# Mutating a minibinder against a RusA family endodeoxyribonuclease

The target is a RusA family crossover junction endodeoxyribonuclease from Oscillospiraceae.

Target sequence: MQIKFTVPGVPVGKGRPRFTRGGHAYTPEKTAAFEEKVRLCWKTKSGETFPAGIPLKASVTAWFPVPKSTSRGKAAVMEGTFHIRRPDADNVAKTILDALNGCAYPDDSAVSALFITKACTTAAPRTEITIEEAENV

Starting binder sequence: SLQARIQQRLLNAETAMVVGDYETLRRQYAGLKRVEGQPGLKRLIELIEERLAADPDDEDERERIITAVMKEFAAWLAAMIAQ

Predicted structure:
């Protein structure tokens, strides 16, 4: 059993708030809104929950927009390259796993393999997610 | 479909806010205004208008508005799914 789905929007990760006059890192409301969107997209794609006692693999690709100041030529070569800014990959993964907890699976402890990629895109920012039964190694 | 086009405009507007692309944001605003009678768009259009009128250098206001748009986009998506 494998479910693939896409969450539209700029990816959001969990993190510690850091407020300066010129910077923002995280708000609980922003994370909660994104987590709700993740659950909605899952439910649109699947009306089922993975059964308990089955090991799962989660594969997540978070597509972040290129900066506004990026020239068209530079932006084109940035497509599909790794995103090397905040939010941290583990915080992005945590948001996805927490959002799907009690929704896609009864408990995210069943996720035995996790793959997280942060990438740049000139297309629509999004998060591509696959949840599937993990194969034994 | 009209819902798919609205969803794409909302995504483009959110992205434009995050990266500071006000020219794109104005275009998405104009497109959304043409369909403002569609369900659930009033608050989203108001937030985009507020962002366009705000001081572009006020980072606290920018972040507040972006967060509100993300909340309202999730609510809009929930309403579309419930139909």

All structures and outcomes here are computed predictions, with no experimental check.

## Step 1: E59I/D60P/I81L

Each step mutates the template, the best binder so far. In its fourth helix, E59 grazes target H24, D60 hydrogen-bonds to that histidine, and I81 packs against target L40. Together, E59I/D60P/I81L is predicted to weaken binding greatly. No reliable binding mode emerges. Proline cannot make the aspartate's hydrogen bond and may disturb the helix, but the three effects cannot be separated.

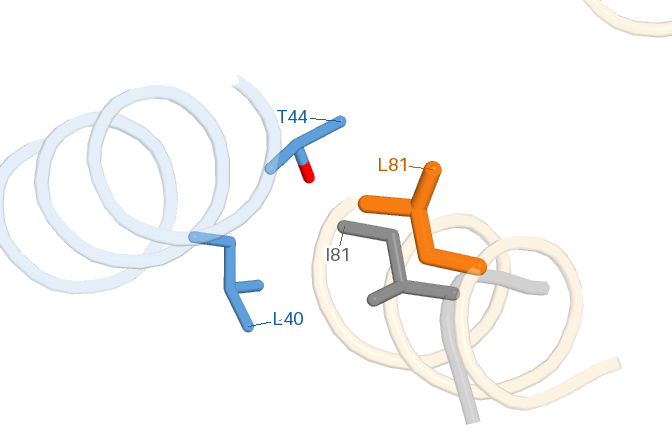
I81L beside target L40 and T44, with the old side chain gray, the new one orange and target residues blue. Here and below, any dashes link polar atoms that lie close in one sampled model; the text follows the consensus of the predictions, so the two can differ.

## Step 2: A78Y

Binder A78, in helix 4, rests against target L40. The A78Y variant's predicted affinity falls below the template's. Tyrosine only brushes L40, and binder E14 loses its hydrogen bond to the backbone of target V10. The ring may be too bulky here, shifting the whole binder.

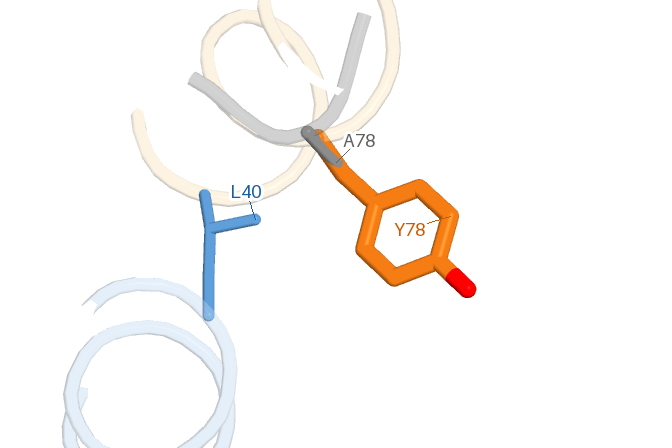
A78Y with target L40.

## Step 3: R5E

Binder R5, in helix 1, has no lasting contact with the target. R5E leaves predicted binding about where it was. Glutamate makes no steady contact either, which probably explains why the charge reversal matters little. The template keeps R5.

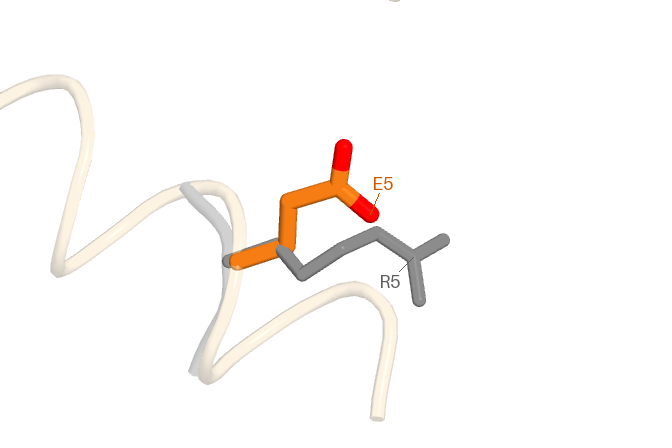
R5E, with no target residue near enough to draw.

## Step 4: I81A

Binder I81, near the end of helix 4, packs against target L40. For I81A, the computed change in binding is a decrease. Alanine hardly reaches L40, suggesting that this position needs a larger hydrophobic side chain to cover the leucine.

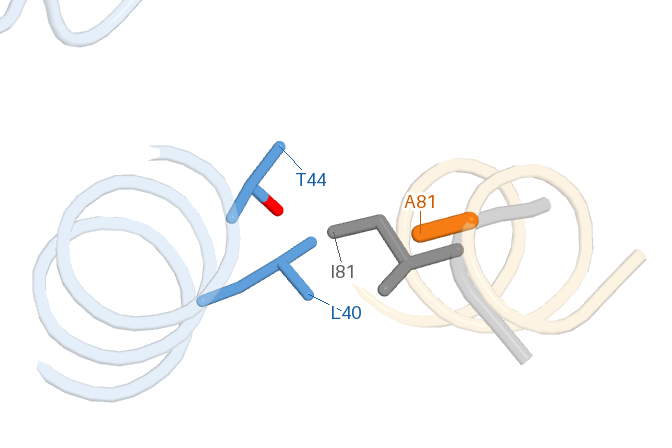
I81A with target L40 and T44.

## Step 5: K71R

Binder K71, in helix 4, lies against target A33. With K71R, the model has the binder holding less tightly. Arginine only skims target E29 and A33. The charge is conserved, so the broader guanidinium group may simply fit this helical surface less well.

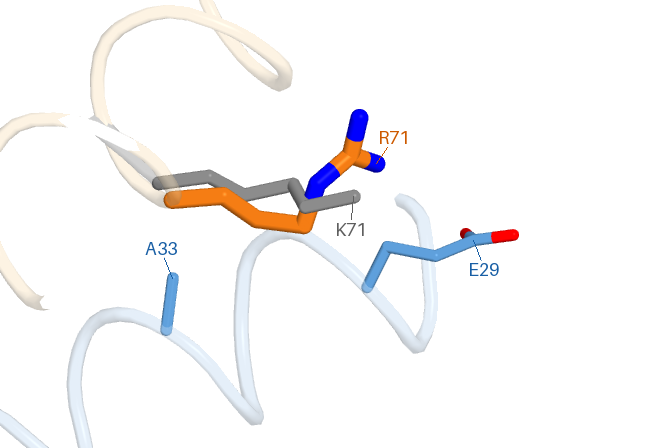
K71R with target E29 and A33.

## Step 6: V19A

Binder V19, in helix 1, contacts target P65 and K68. V19A is expected to come out far behind the template. The model cannot place this variant with confidence. Valine's methyl groups likely provide important packing against the proline ring and the lysine's hydrocarbon stem.

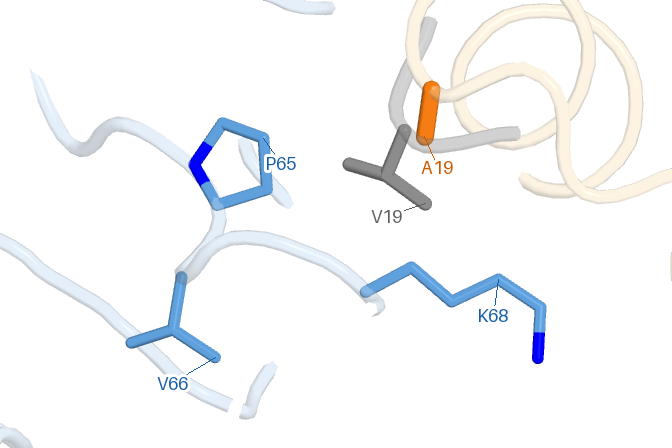
V19A with target P65, V66 and K68.

## Step 7: D21T/D60S/E63A

Binder D21, in a loop, grazes target K68. In helix 4, D60 hydrogen-bonds to target H24, while E63 packs on H24 and forms a salt bridge with target K30. The triple mutation sharply weakens predicted binding. Its placement is uncertain. Removing three carboxylates near lysines and a histidine plausibly costs polar attraction, though no single loss is isolated.

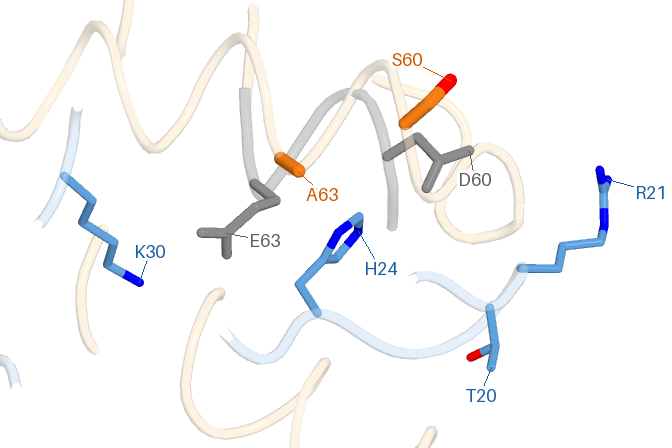
D60S/E63A laid onto the template's pose, with target T20, R21, H24 and K30.

## Step 8: L11F/E63L/A78I

Binder L11, in helix 1, packs on target P8; E63 meets target H24 and K30, and A78 meets target L40. The modelled affinity of L11F/E63L/A78I sinks far below the template's. No convincing complex forms. Leucine cannot keep the salt bridge, and the larger residues at 11 and 78 may crowd their partners.

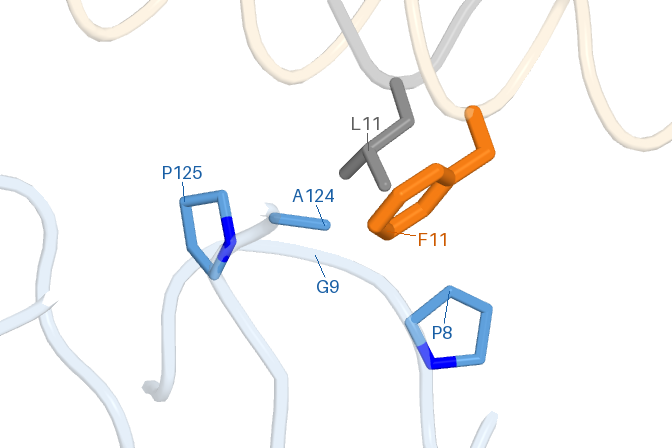
L11F with target P8, G9, A124 and P125.

## Step 9: E63W

Here binder E63, which touches target H24 and pairs with target K30, changes alone. Placed in the template, E63W shifts predicted binding very unfavorably. The model finds no dependable pose. Losing the negative charge would also fit steps 7 and 8, although tryptophan's bulk could contribute.

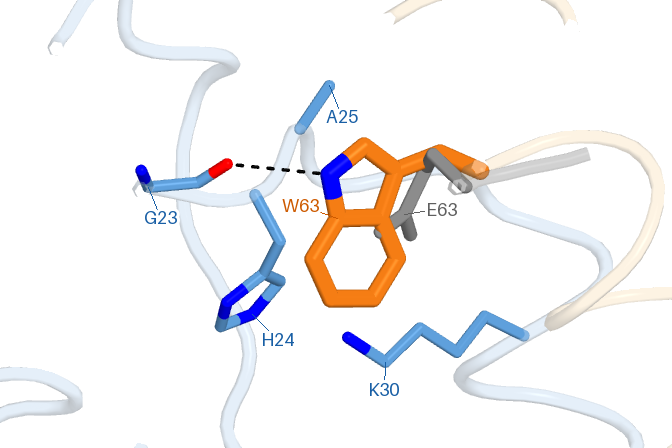
E63W with target G23, H24, A25 and K30.

## Step 10: L11I/R51Q

Binder L11 sits against target P8, while R51, in helix 3, makes no steady target contact. For L11I/R51Q, the predicted change is an increase in binding. Isoleucine still packs on P8, and glutamine stays clear of the interface. The contacts do not explain the gain, and neither mutation can be credited alone. Both enter the template.

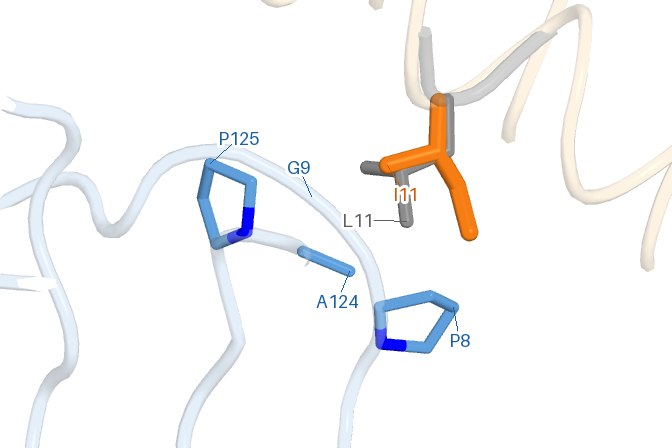
L11I with target P8, G9, A124 and P125.

## Step 11: I11L/Q38E/I81A

Binder I11 packs on target P8, Q38 lies in a loop without lasting target contact, and I81 packs on target L40. With I11L/Q38E/I81A, the binder is predicted to bind much less tightly. L11 touches target P8, G9 and A124, and E38 remains uninvolved. A81 only brushes target T44, and binder E14 loses its hydrogen bond to target V10. Step 4 makes I81A a likely contributor. The template is unchanged.

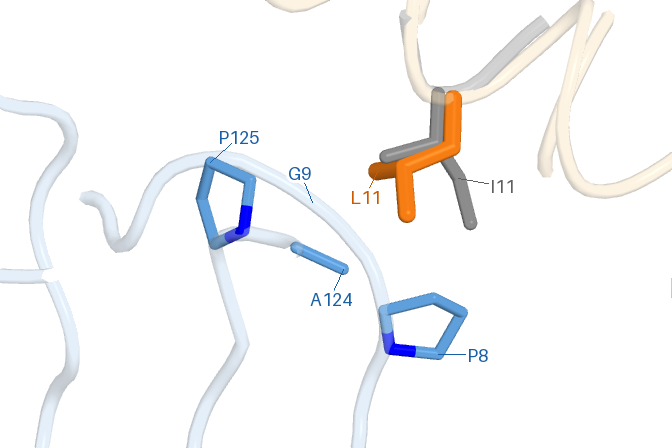
I11L with target P8, G9, A124 and P125.

## Step 12: A74D/A78E

In helix 4, binder A74 lightly touches target A33, K37 and L40, and A78 packs on L40. A74D/A78E is expected to finish well behind the template. No credible pose is found. Although target K37 is nearby, the carboxylates would probably be partly buried beside L40 and could repel target E36.

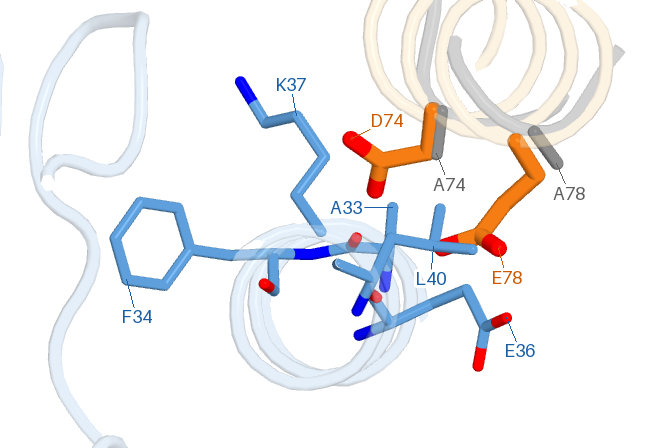
A74D/A78E laid onto the template's pose, with target A33, F34, E36, K37 and L40.

## Step 13: E23D

Binder E23, in helix 2, has no persistent target contact. E23D leaves computed binding essentially as it is. Aspartate keeps the charge and also stays off the interface, so little change is reasonable. The template retains E23.

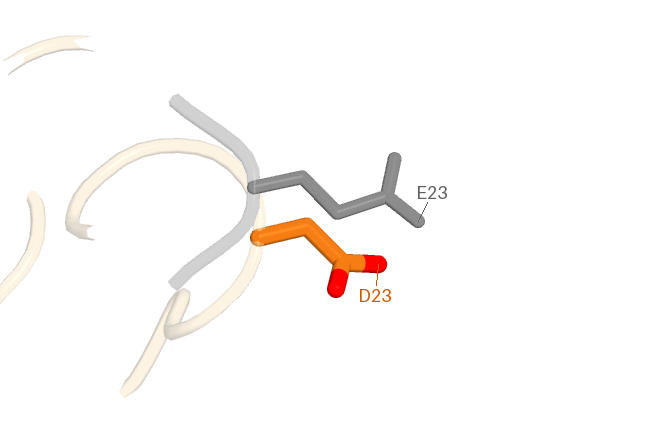
E23D, with no target residue within drawing range.

## Step 14: F73Y

Binder F73, in helix 4, grazes target P8 and K37. The F73Y variant's predicted affinity rises above the template's. Tyrosine packs against K37. Binder I11 gains contact with target G9 and binder A74 with target E36, while binder M70 trades target V12 for F34 and binder L77 loses target K37. The added hydroxyl may suit the lysine's partly polar surroundings, letting the helix settle differently. F73Y joins the template.

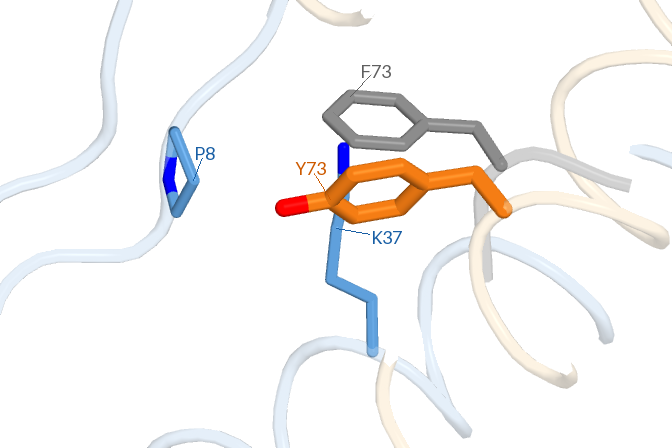
F73Y with target P8 and K37.

## Step 15: I11L/T24A/Q38E

Binder I11 now contacts target P8 and G9; binder T24, in helix 2, and Q38 have no steady target partners. In the template, I11L/T24A/Q38E shifts predicted binding favorably. L11 packs on P8 alone, A24 and E38 stay off the interface, and binder M70 returns from target F34 to V12. These contacts offer no clear explanation. I11L and Q38E also appeared in step 11, so the accompanying mutations evidently matter. All three are carried forward.

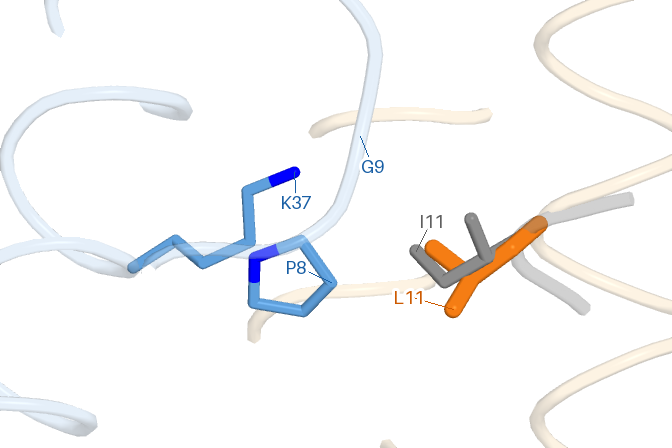
I11L with target P8, G9 and K37.

## Step 16: E63Y/A78Y

Binder E63 forms its salt bridge with target K30, and A78 rests on target L40. For E63Y/A78Y, the computed change is a large drop in binding. The variant has no well-defined pose. It probably combines the lost charge pair of step 9 with the crowding suggested by step 2.

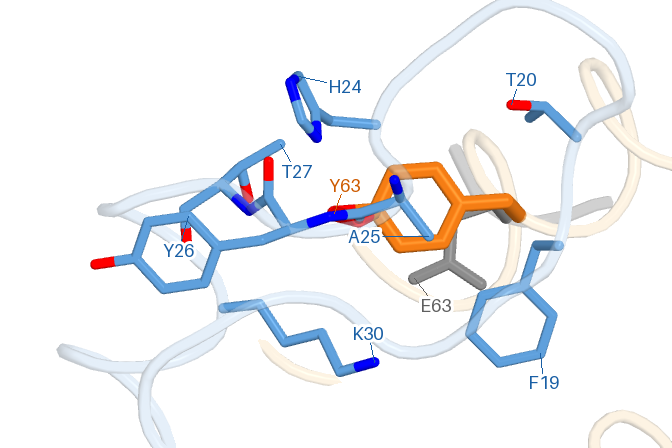
E63Y with target F19, T20, H24, A25, Y26, T27 and K30.

## Step 17: E63W/Y73N/L77P

Along helix 4, binder E63 pairs with target K30, Y73 packs on target K37, and L77 packs on target L40. With E63W/Y73N/L77P, the binder is modelled as binding far less tightly. Its position on the target is unresolved. E63W was already damaging alone; asparagine also removes the aromatic ring, and proline likely kinks the helix.

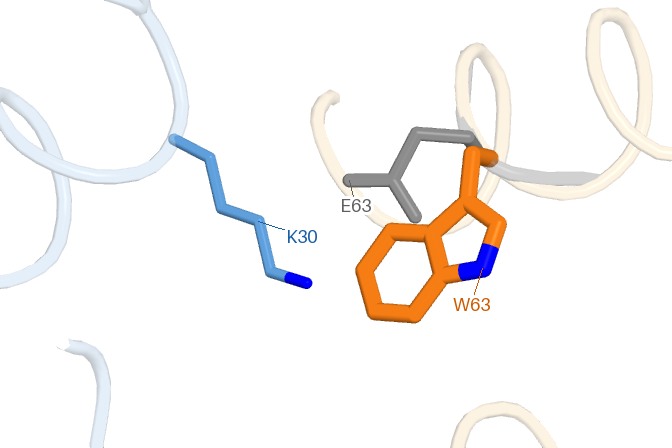
E63W laid onto the template's pose, with target K30.

## The final design

The best design is the template from step 15. It differs from the start by T24A/Q38E/R51Q/F73Y, with position 11 back at leucine. Its interface is modelled with confidence, and its predicted binding is far better than the starting binder's.

Final binder sequence: SLQARIQQRLLNAETAMVVGDYEALRRQYAGLKRVEGEPGLKRLIELIEEQLAADPDDEDERERIITAVMKEYAAWLAAMIAQ

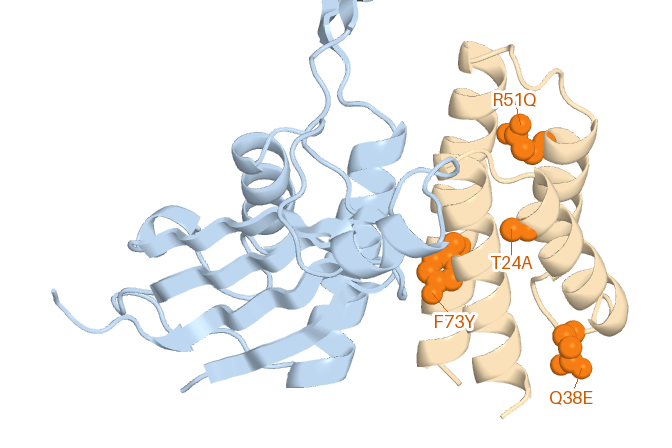
The final complex, with the target pale blue, the binder pale orange and side chains that differ from the start as orange spheres.

## What this target wants from a binder

The predictions favor an interface carried by binder helices 1 and 4. On helix 1, leucine or isoleucine at 11 covers target P8, and valine at 19 packs on target P65 and K68. Binder E14 hydrogen-bonds to the backbone of target V10, V18 packs on that valine, and T15 meets target P65 and P125, though these three were never mutated. Just beyond the helix, binder G20 and D21 engage target K68.

On helix 4, the predictions favor glutamate at 63 opposite target K30, lysine over arginine at 71, where it ends up forming a salt bridge with target E29, and tyrosine over phenylalanine at 73 against target K37. Binder T67 and M70 add packing around K30. Target L40 is best served by a nonpolar cluster: leucine at 77, a small alanine at 78 and a larger isoleucine at 81.

The predictions argue against replacing binder E63 with an uncharged residue, shrinking V19 or I81, or adding bulk at 78. Acids at 74 and 78 and prolines in helix 4 also look unfavorable, although they were tried only in combinations.